# Side-chain replacements in a minibinder for an ABM domain protein

The binder covers a patch of helix, loop and strand on an ABM domain-containing protein from Rhodobacterales. The surface is rich in methionine and proline, with a few acidic side chains among them.

Target sequence: MSKHVAEIVTFKLADGVSPADFTALMQRTEGFVRAQDGFVTRQLSQSEDGSWTDYVVWKDMATAQKVAQEFMQQDFTPEVMAAIAPDSASMRHEEVLWQMAP

Starting sequence of the 89-residue minibinder: NNYEILPPKEQEELLEITMAVLRALKRFAERQKALGKADKGEVEAEVKKVQKIIAVLREPMKGLDDNMHFRAQVLVLQMKYLMRKLRAQ

The predicted pose of the binder on its target:
Amino acid sequence: MSKHVAEIVTFKLADGVSPADFTALMQRTEGFVRAQDGFVTRQLSQSEDGSWTDYVVWKDMATAQKVAQEFMQQDFTPEVMAAIAPDSASMRHEEVLWQMAP
Amino acid sequence: NNYEILPPKEQEELLEITMAVLRALKRFAERQKALGKADKGEVEAEVKKVQKIIAVLREPMKGLDDNMHFRAQVLVLQMKYLMRKLRAQ
């Protein structure tokens, strides 16, 4: 079994950004992410305390790093980042040791 | 592997500098809004100053670990967005 990599980004929304508006904004990134060789799955979630998680699984770390570089160069990216509260974002990578799907 | 990662204290200092630049740009934008009219000459001068700082930060940002680098990149993108909004006034 190949070892996928989870890329886990957590953040809070900037003042005045509604959850619905942020979700729609993030959906503008779907085509870019779906088109990447090595994309496995993605989910965006919000906790009750207002923290958000963008959880992406890539086939390997090289893919995660390549896509991260390219993502920072897209026309939509400054607008996405502007919707996030300053100094609230954090990112980590974890090896996926087991996964299950319907 | 081409770059040595900075000690944690130096990484925090670099992130603080990056945040301070964003905060200063936000204060500039708020002052322009409060005065009711954007002065195009003042906006261009501020944008050029911030762009120069971003360019200077590029090399030291290579010494940040992955999480700190991501956080700094987010701040820089927030500056770029705000500069775009200022120019569009």

The binder's third helix makes most of the contacts. It runs from the target's strand residues Ser90 and Met91, past the loop bearing Pro86 and Asp87, to helical residues including Pro78 and Met81. The binder's first helix also reaches that loop.

All structures here, and the effects of all replacements, are computed rather than measured. Each variant changes one binder residue and is compared with the working design, the best so far.

## D66L

Is the D66L variant predicted to improve on the working design? No, it is a step backward.

Asp66, on the binder's third helix, only grazes target Met91. Leucine brushes target Met61, Gln65, Met91 and His93 without settling against them, and binder Asn67 loses its hydrogen bond to target Ser90. A hydrophobic group may suit this partly polar spot poorly. Asp66 stays.

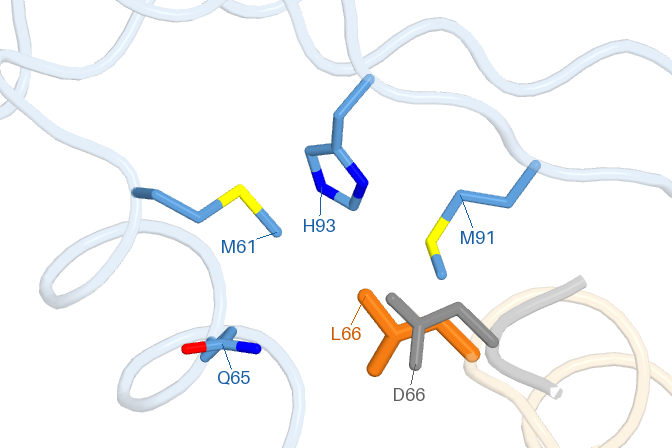
D66L near target Met61, Gln65, Met91 and His93, with the old side chain gray, the new one orange and target residues blue. Each close-up shows one of several predicted models, with close polar atoms joined by dashes; the text counts only contacts that most of the models share.

## R84K

Which way does predicted affinity move with R84K? It stays about where it was.

Arg84, late in the third helix, has only a glancing contact with target Asp75, and lysine has no stable contact at all. The positive charge is preserved and there seems to be little to lose. The working design keeps arginine.

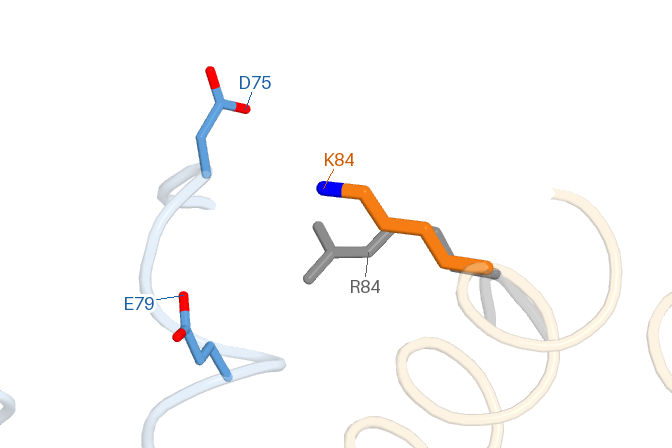
R84K with target Asp75 and Glu79.

## R71H

Is modelled binding tighter or looser after R71H? Much looser.

Arg71, on the third helix, forms a salt bridge with target Asp87. Histidine still lies against Asp87 and hydrogen-bonds to the backbone of target Pro86, but it is shorter and mostly uncharged, and the bridge disappears. Binder Leu77 also loses touch with target Thr77. The missing charge pair is the likeliest cause, and Arg71 is retained.

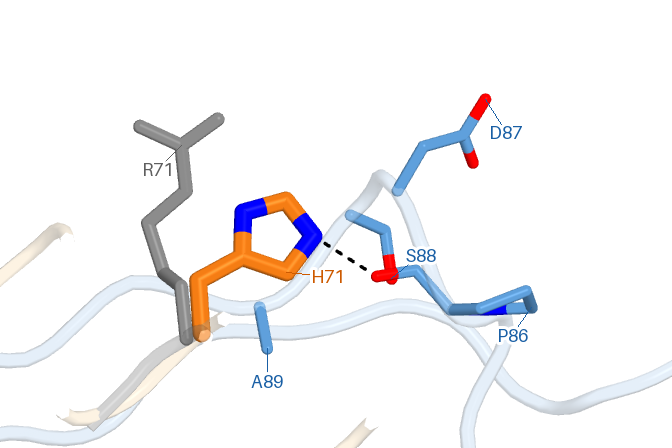
R71H beside target Pro86, Asp87, Ser88 and Ala89.

## Y3H

Should Y3H go into an affinity-maturation round? It is optional, since predicted binding is essentially unaffected.

Position 3 lies in a loop at the start of the binder, where neither tyrosine nor histidine holds a contact with the target. Tyr3 remains.

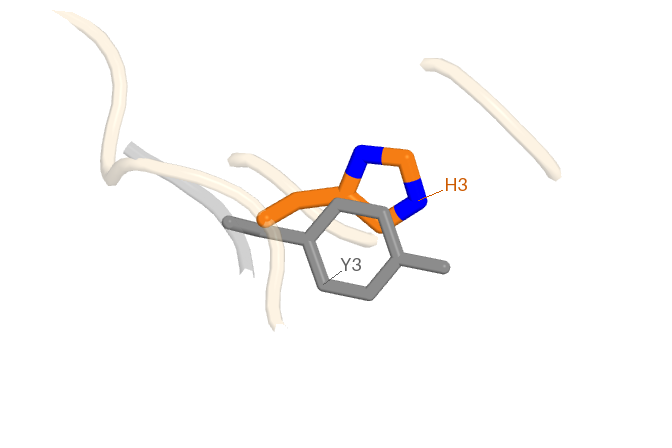
Y3H, with no target residue near enough to draw.

## K80I

Is K80I expected to bind better than the working design? Yes, it is an improvement.

Lys80, on the third helix, has no lasting contact with the target, whereas isoleucine rests against target Pro78. A proline ring offers a nonpolar face, and covering it with a branched hydrocarbon probably extends the hydrophobic interface. K80I joins the working design.

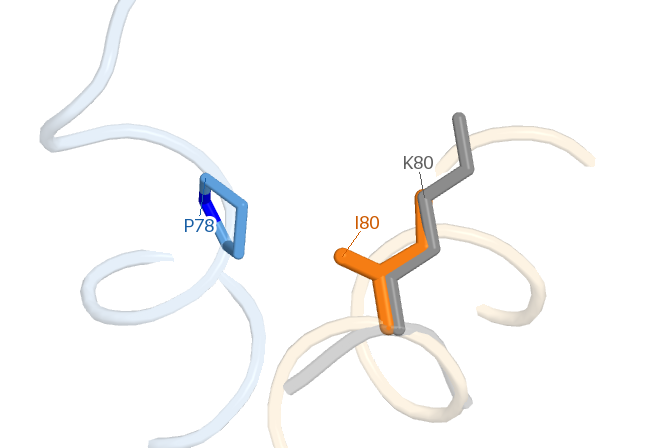
K80I next to target Pro78.

## M19R

In which direction does M19R shift the computed affinity? Hardly in either.

Met19, on the first helix, lies against target Pro86 and Asp87. Arginine keeps the Asp87 contact and adds a salt bridge to it, but gives up Pro86. Binder Arg71 already pairs with that aspartate, so another positive partner may add little. Met19 stays.

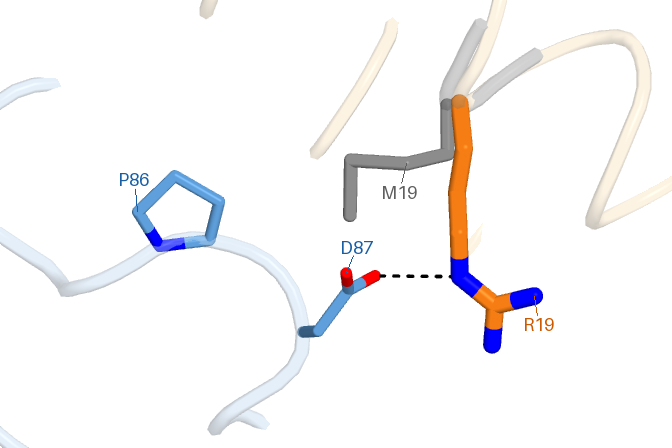
M19R with target Pro86 and Asp87.

## P60F

Does P60F tighten or loosen predicted binding? Neither, really.

Pro60 belongs to the binder's second helix, away from the interface. Phenylalanine is much larger but likewise finds no steady partner on the target, so proline is kept.

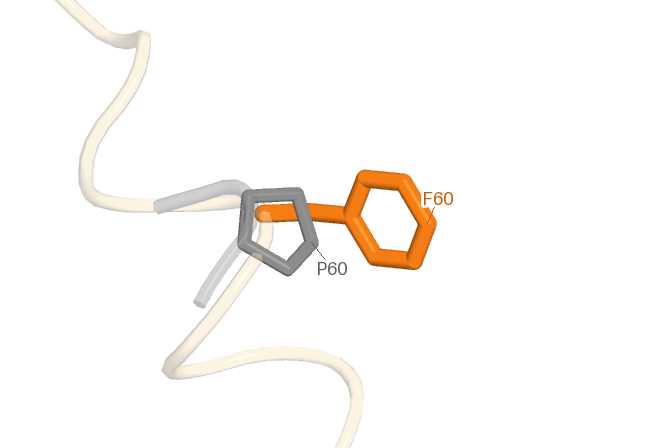
P60F, too far from the target for any of its residues to appear.

## L22F

Does L22F merit a place in affinity maturation? It could go either way, as modelled binding is about the same.

Leu22, on the first helix, leans on target Pro86, and phenylalanine does the same. The aromatic ring reaches no new partner, which may be why its extra bulk brings nothing. Leu22 remains.

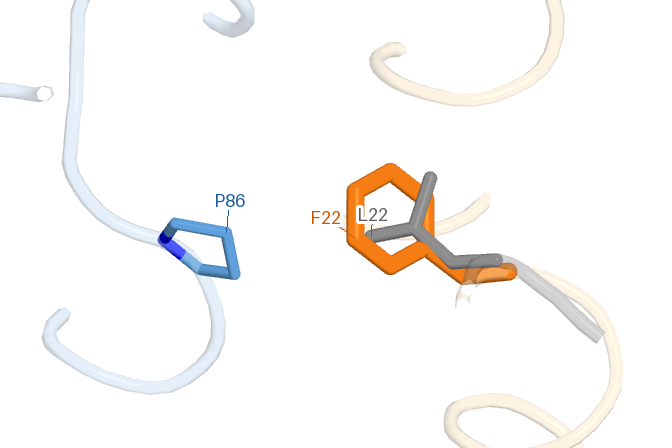
L22F against target Pro86.

## D66I

Is D66I a predicted advance on the working design? No, it is a large step backward.

Isoleucine makes fuller contact with target Met91 than aspartate does. Farther along the helix, however, binder Leu77 loses target Thr77 and binder Ile80 loses target Pro78, suggesting that the helix sits differently. Both hydrophobic replacements at position 66 have now cost contacts elsewhere, and aspartate is retained.

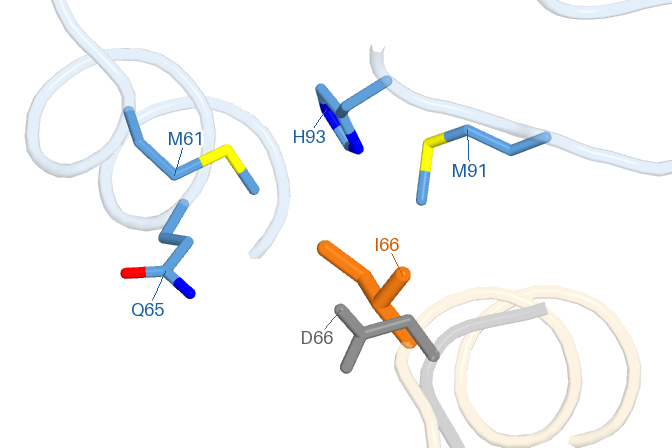
D66I near target Met61, Gln65, Met91 and His93.

## D66E

Where does predicted affinity go with D66E? Nowhere much.

Glutamate keeps the negative charge and reaches farther, lying against target Met91 and hydrogen-bonding to target His93. These contacts bring no evident gain, but the contrast with leucine and isoleucine suggests that an acidic or polar group suits the position. Asp66 stays.

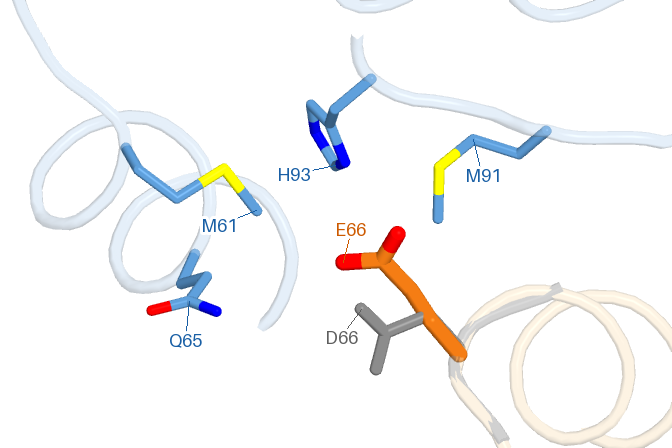
D66E with target Met61, Gln65, Met91 and His93.

## L22V

Is binding expected to be tighter or looser with L22V? It is much the same.

The shorter valine no longer holds the contact that binder Leu22 makes with target Pro86. Since neither enlarging nor shrinking this side chain matters much, that contact appears peripheral. The working design keeps leucine.

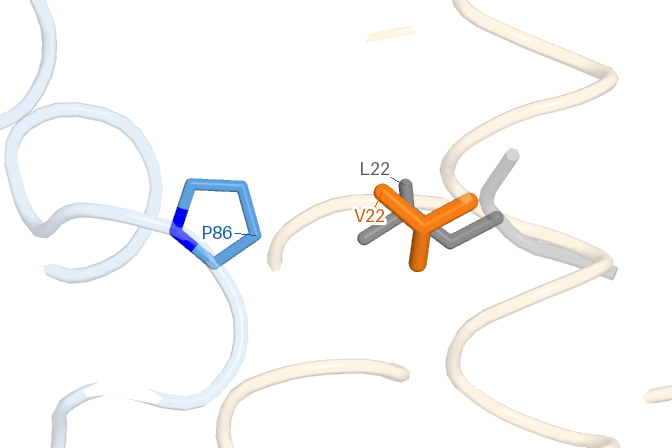
L22V near target Pro86.

## F70W

Should F70W be taken into affinity maturation? No, it is predicted to undermine binding severely.

Phe70, on the third helix, nestles among target Val9, Met72, Ser90 and Met91. Tryptophan adds target Ala89 but loses Met72, while binder Arg71 gains a hydrogen bond to the Ala89 backbone. The double ring may be too bulky to sit in the same way, and the new contacts do not compensate. Phe70 remains.

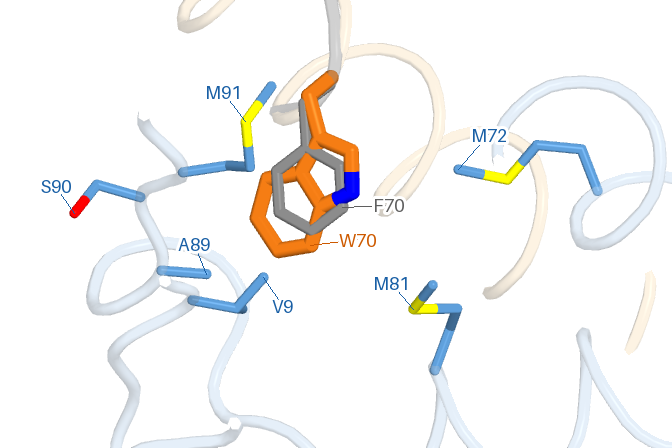
F70W among target Val9, Met72, Met81, Ala89, Ser90 and Met91.

## L77Q

Does the L77Q variant outdo the working design in predicted binding? Yes, it is an improvement.

Binder Leu77, on the third helix, touches target Thr77, Pro78 and Met81. Glutamine preserves these contacts, reaches target Met72 and hydrogen-bonds to its backbone. Its methylene groups can apparently do the packing while its amide satisfies a backbone group, which leucine cannot do. L77Q is carried forward alongside K80I.

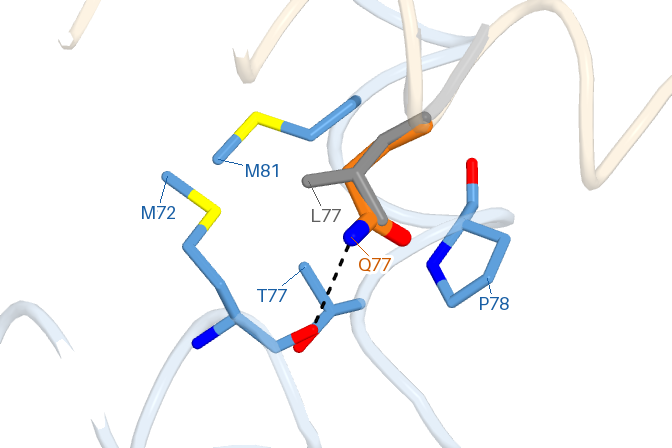
L77Q with target Met72, Thr77, Pro78 and Met81.

## L75E

Which way does L75E move the modelled affinity? Downward.

Leu75, on the third helix, just skims target Asp87, and glutamate puts a negative charge close to that aspartate. Binder Arg71 loses its salt bridge to Asp87, and binder Met19 loses its contact there too. Binder Arg23 pairs with Asp87 instead and binder Phe70 picks up target Met81, but repulsion and the rearrangement seem to outweigh these gains. Leu75 stays.

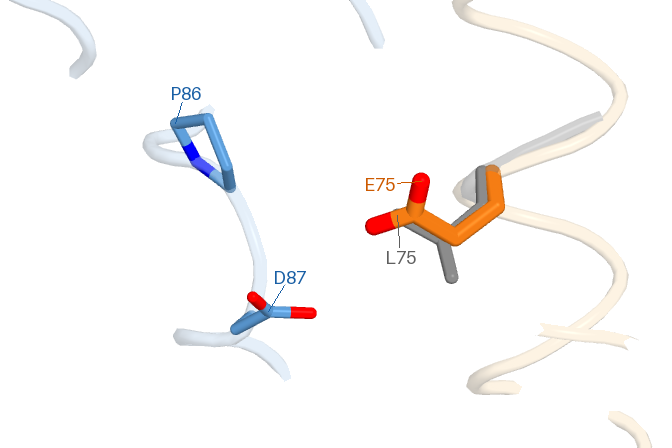
L75E beside target Pro86 and Asp87.

## M19K

Is computed binding tighter or looser after M19K? Neither, to any clear degree.

Lysine lies against target Asp87, as binder Met19 does, and also forms a salt bridge with it. As with arginine here, the extra charge pair makes no apparent difference, so methionine is retained.

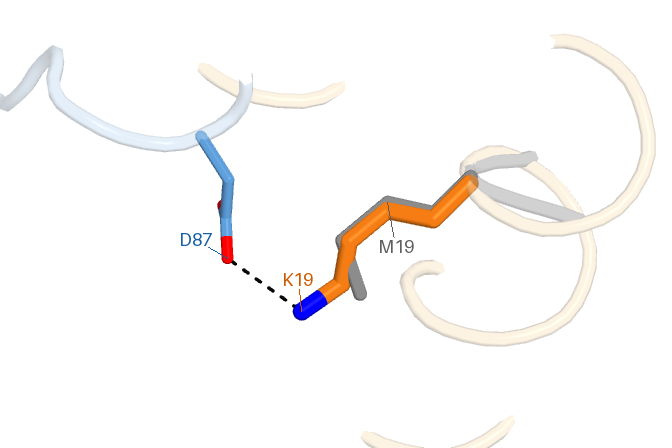
M19K next to target Asp87.

## D66E in the presence of Gln77

Should D66E go into affinity maturation now that the binder carries Gln77? It is optional, with predicted binding about level.

Where aspartate only grazes target Met91, glutamate lies along target Met91, Arg92 and His93 and hydrogen-bonds to both the side chain and the backbone of His93. The contacts do not explain why this brings no benefit. Asp66 remains.

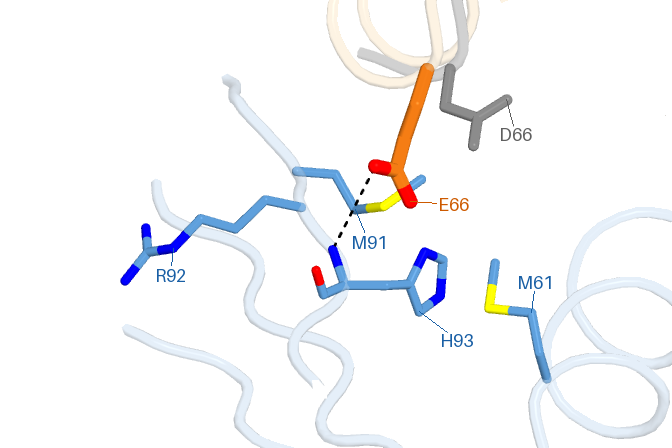
D66E with target Met61, Met91, Arg92 and His93.

## F70Y

Is F70Y predicted to better the working design? No, the two are roughly equal.

Tyrosine keeps binder Phe70's contacts with target Val9, Met72, Ala89 and Met91, and trades target Ser90 for target Met81. Unlike tryptophan, it has a single ring and stays on Met72, which may be why it is tolerated. Phenylalanine is kept.

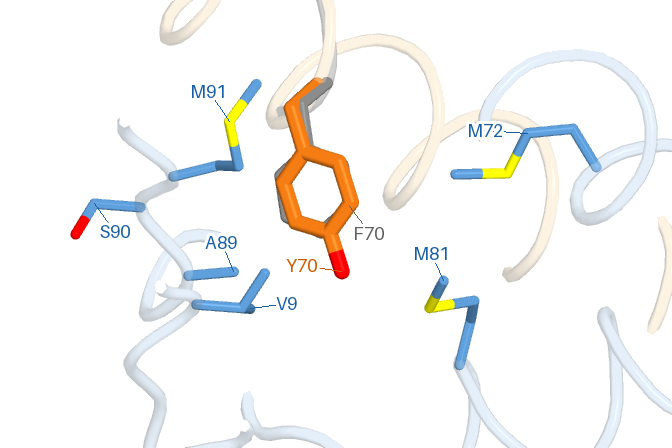
F70Y among target Val9, Met72, Met81, Ala89, Ser90 and Met91.

## The final design

The best design carries K80I and L77Q. It is predicted to bind far better than the starting design, and its interface is modelled with confidence.

Final sequence: NNYEILPPKEQEELLEITMAVLRALKRFAERQKALGKADKGEVEAEVKKVQKIIAVLREPMKGLDDNMHFRAQVLVQQMIYLMRKLRAQ

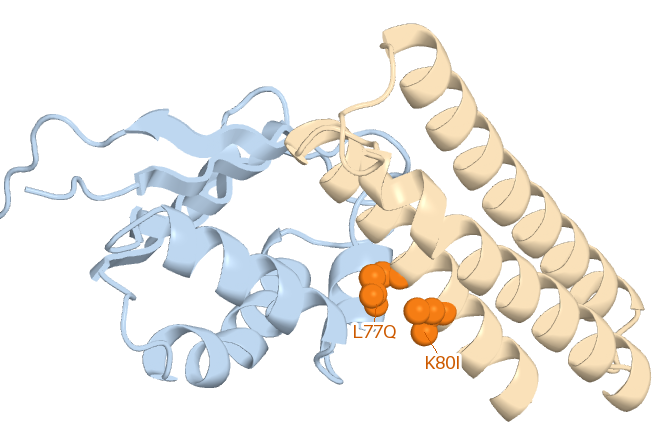
The final complex, with the target pale blue, the binder pale orange and the side chains changed by L77Q and K80I as orange spheres.

## What this target wants from a binder

The predictions favor an interface carried by the binder's third helix. Position 70 suits a single aromatic ring, phenylalanine or tyrosine, against target Val9, Met72 and Met91. Position 71 suits arginine, paired with target Asp87. At position 77, glutamine combines packing with a hydrogen bond to the backbone of target Met72, and at position 80, isoleucine covers target Pro78. Position 66 does equally well with aspartate or glutamate.

Other contacts on this helix were never varied, so their importance is untested. Binder Asn67 hydrogen-bonds to the backbone of target Met91, and binder Gln78 to that of target Met81 and Ile84. Binder Gln73, Val74 and Tyr81 rest on target Met72, Met81 and Pro78, respectively.

The replacements tried at binder positions 3, 19, 22, 60 and 84 make little predicted difference, even when they add a salt bridge. The predictions argue against leucine or isoleucine at 66, tryptophan at 70, histidine at 71, and a negative charge at 75, beside target Asp87.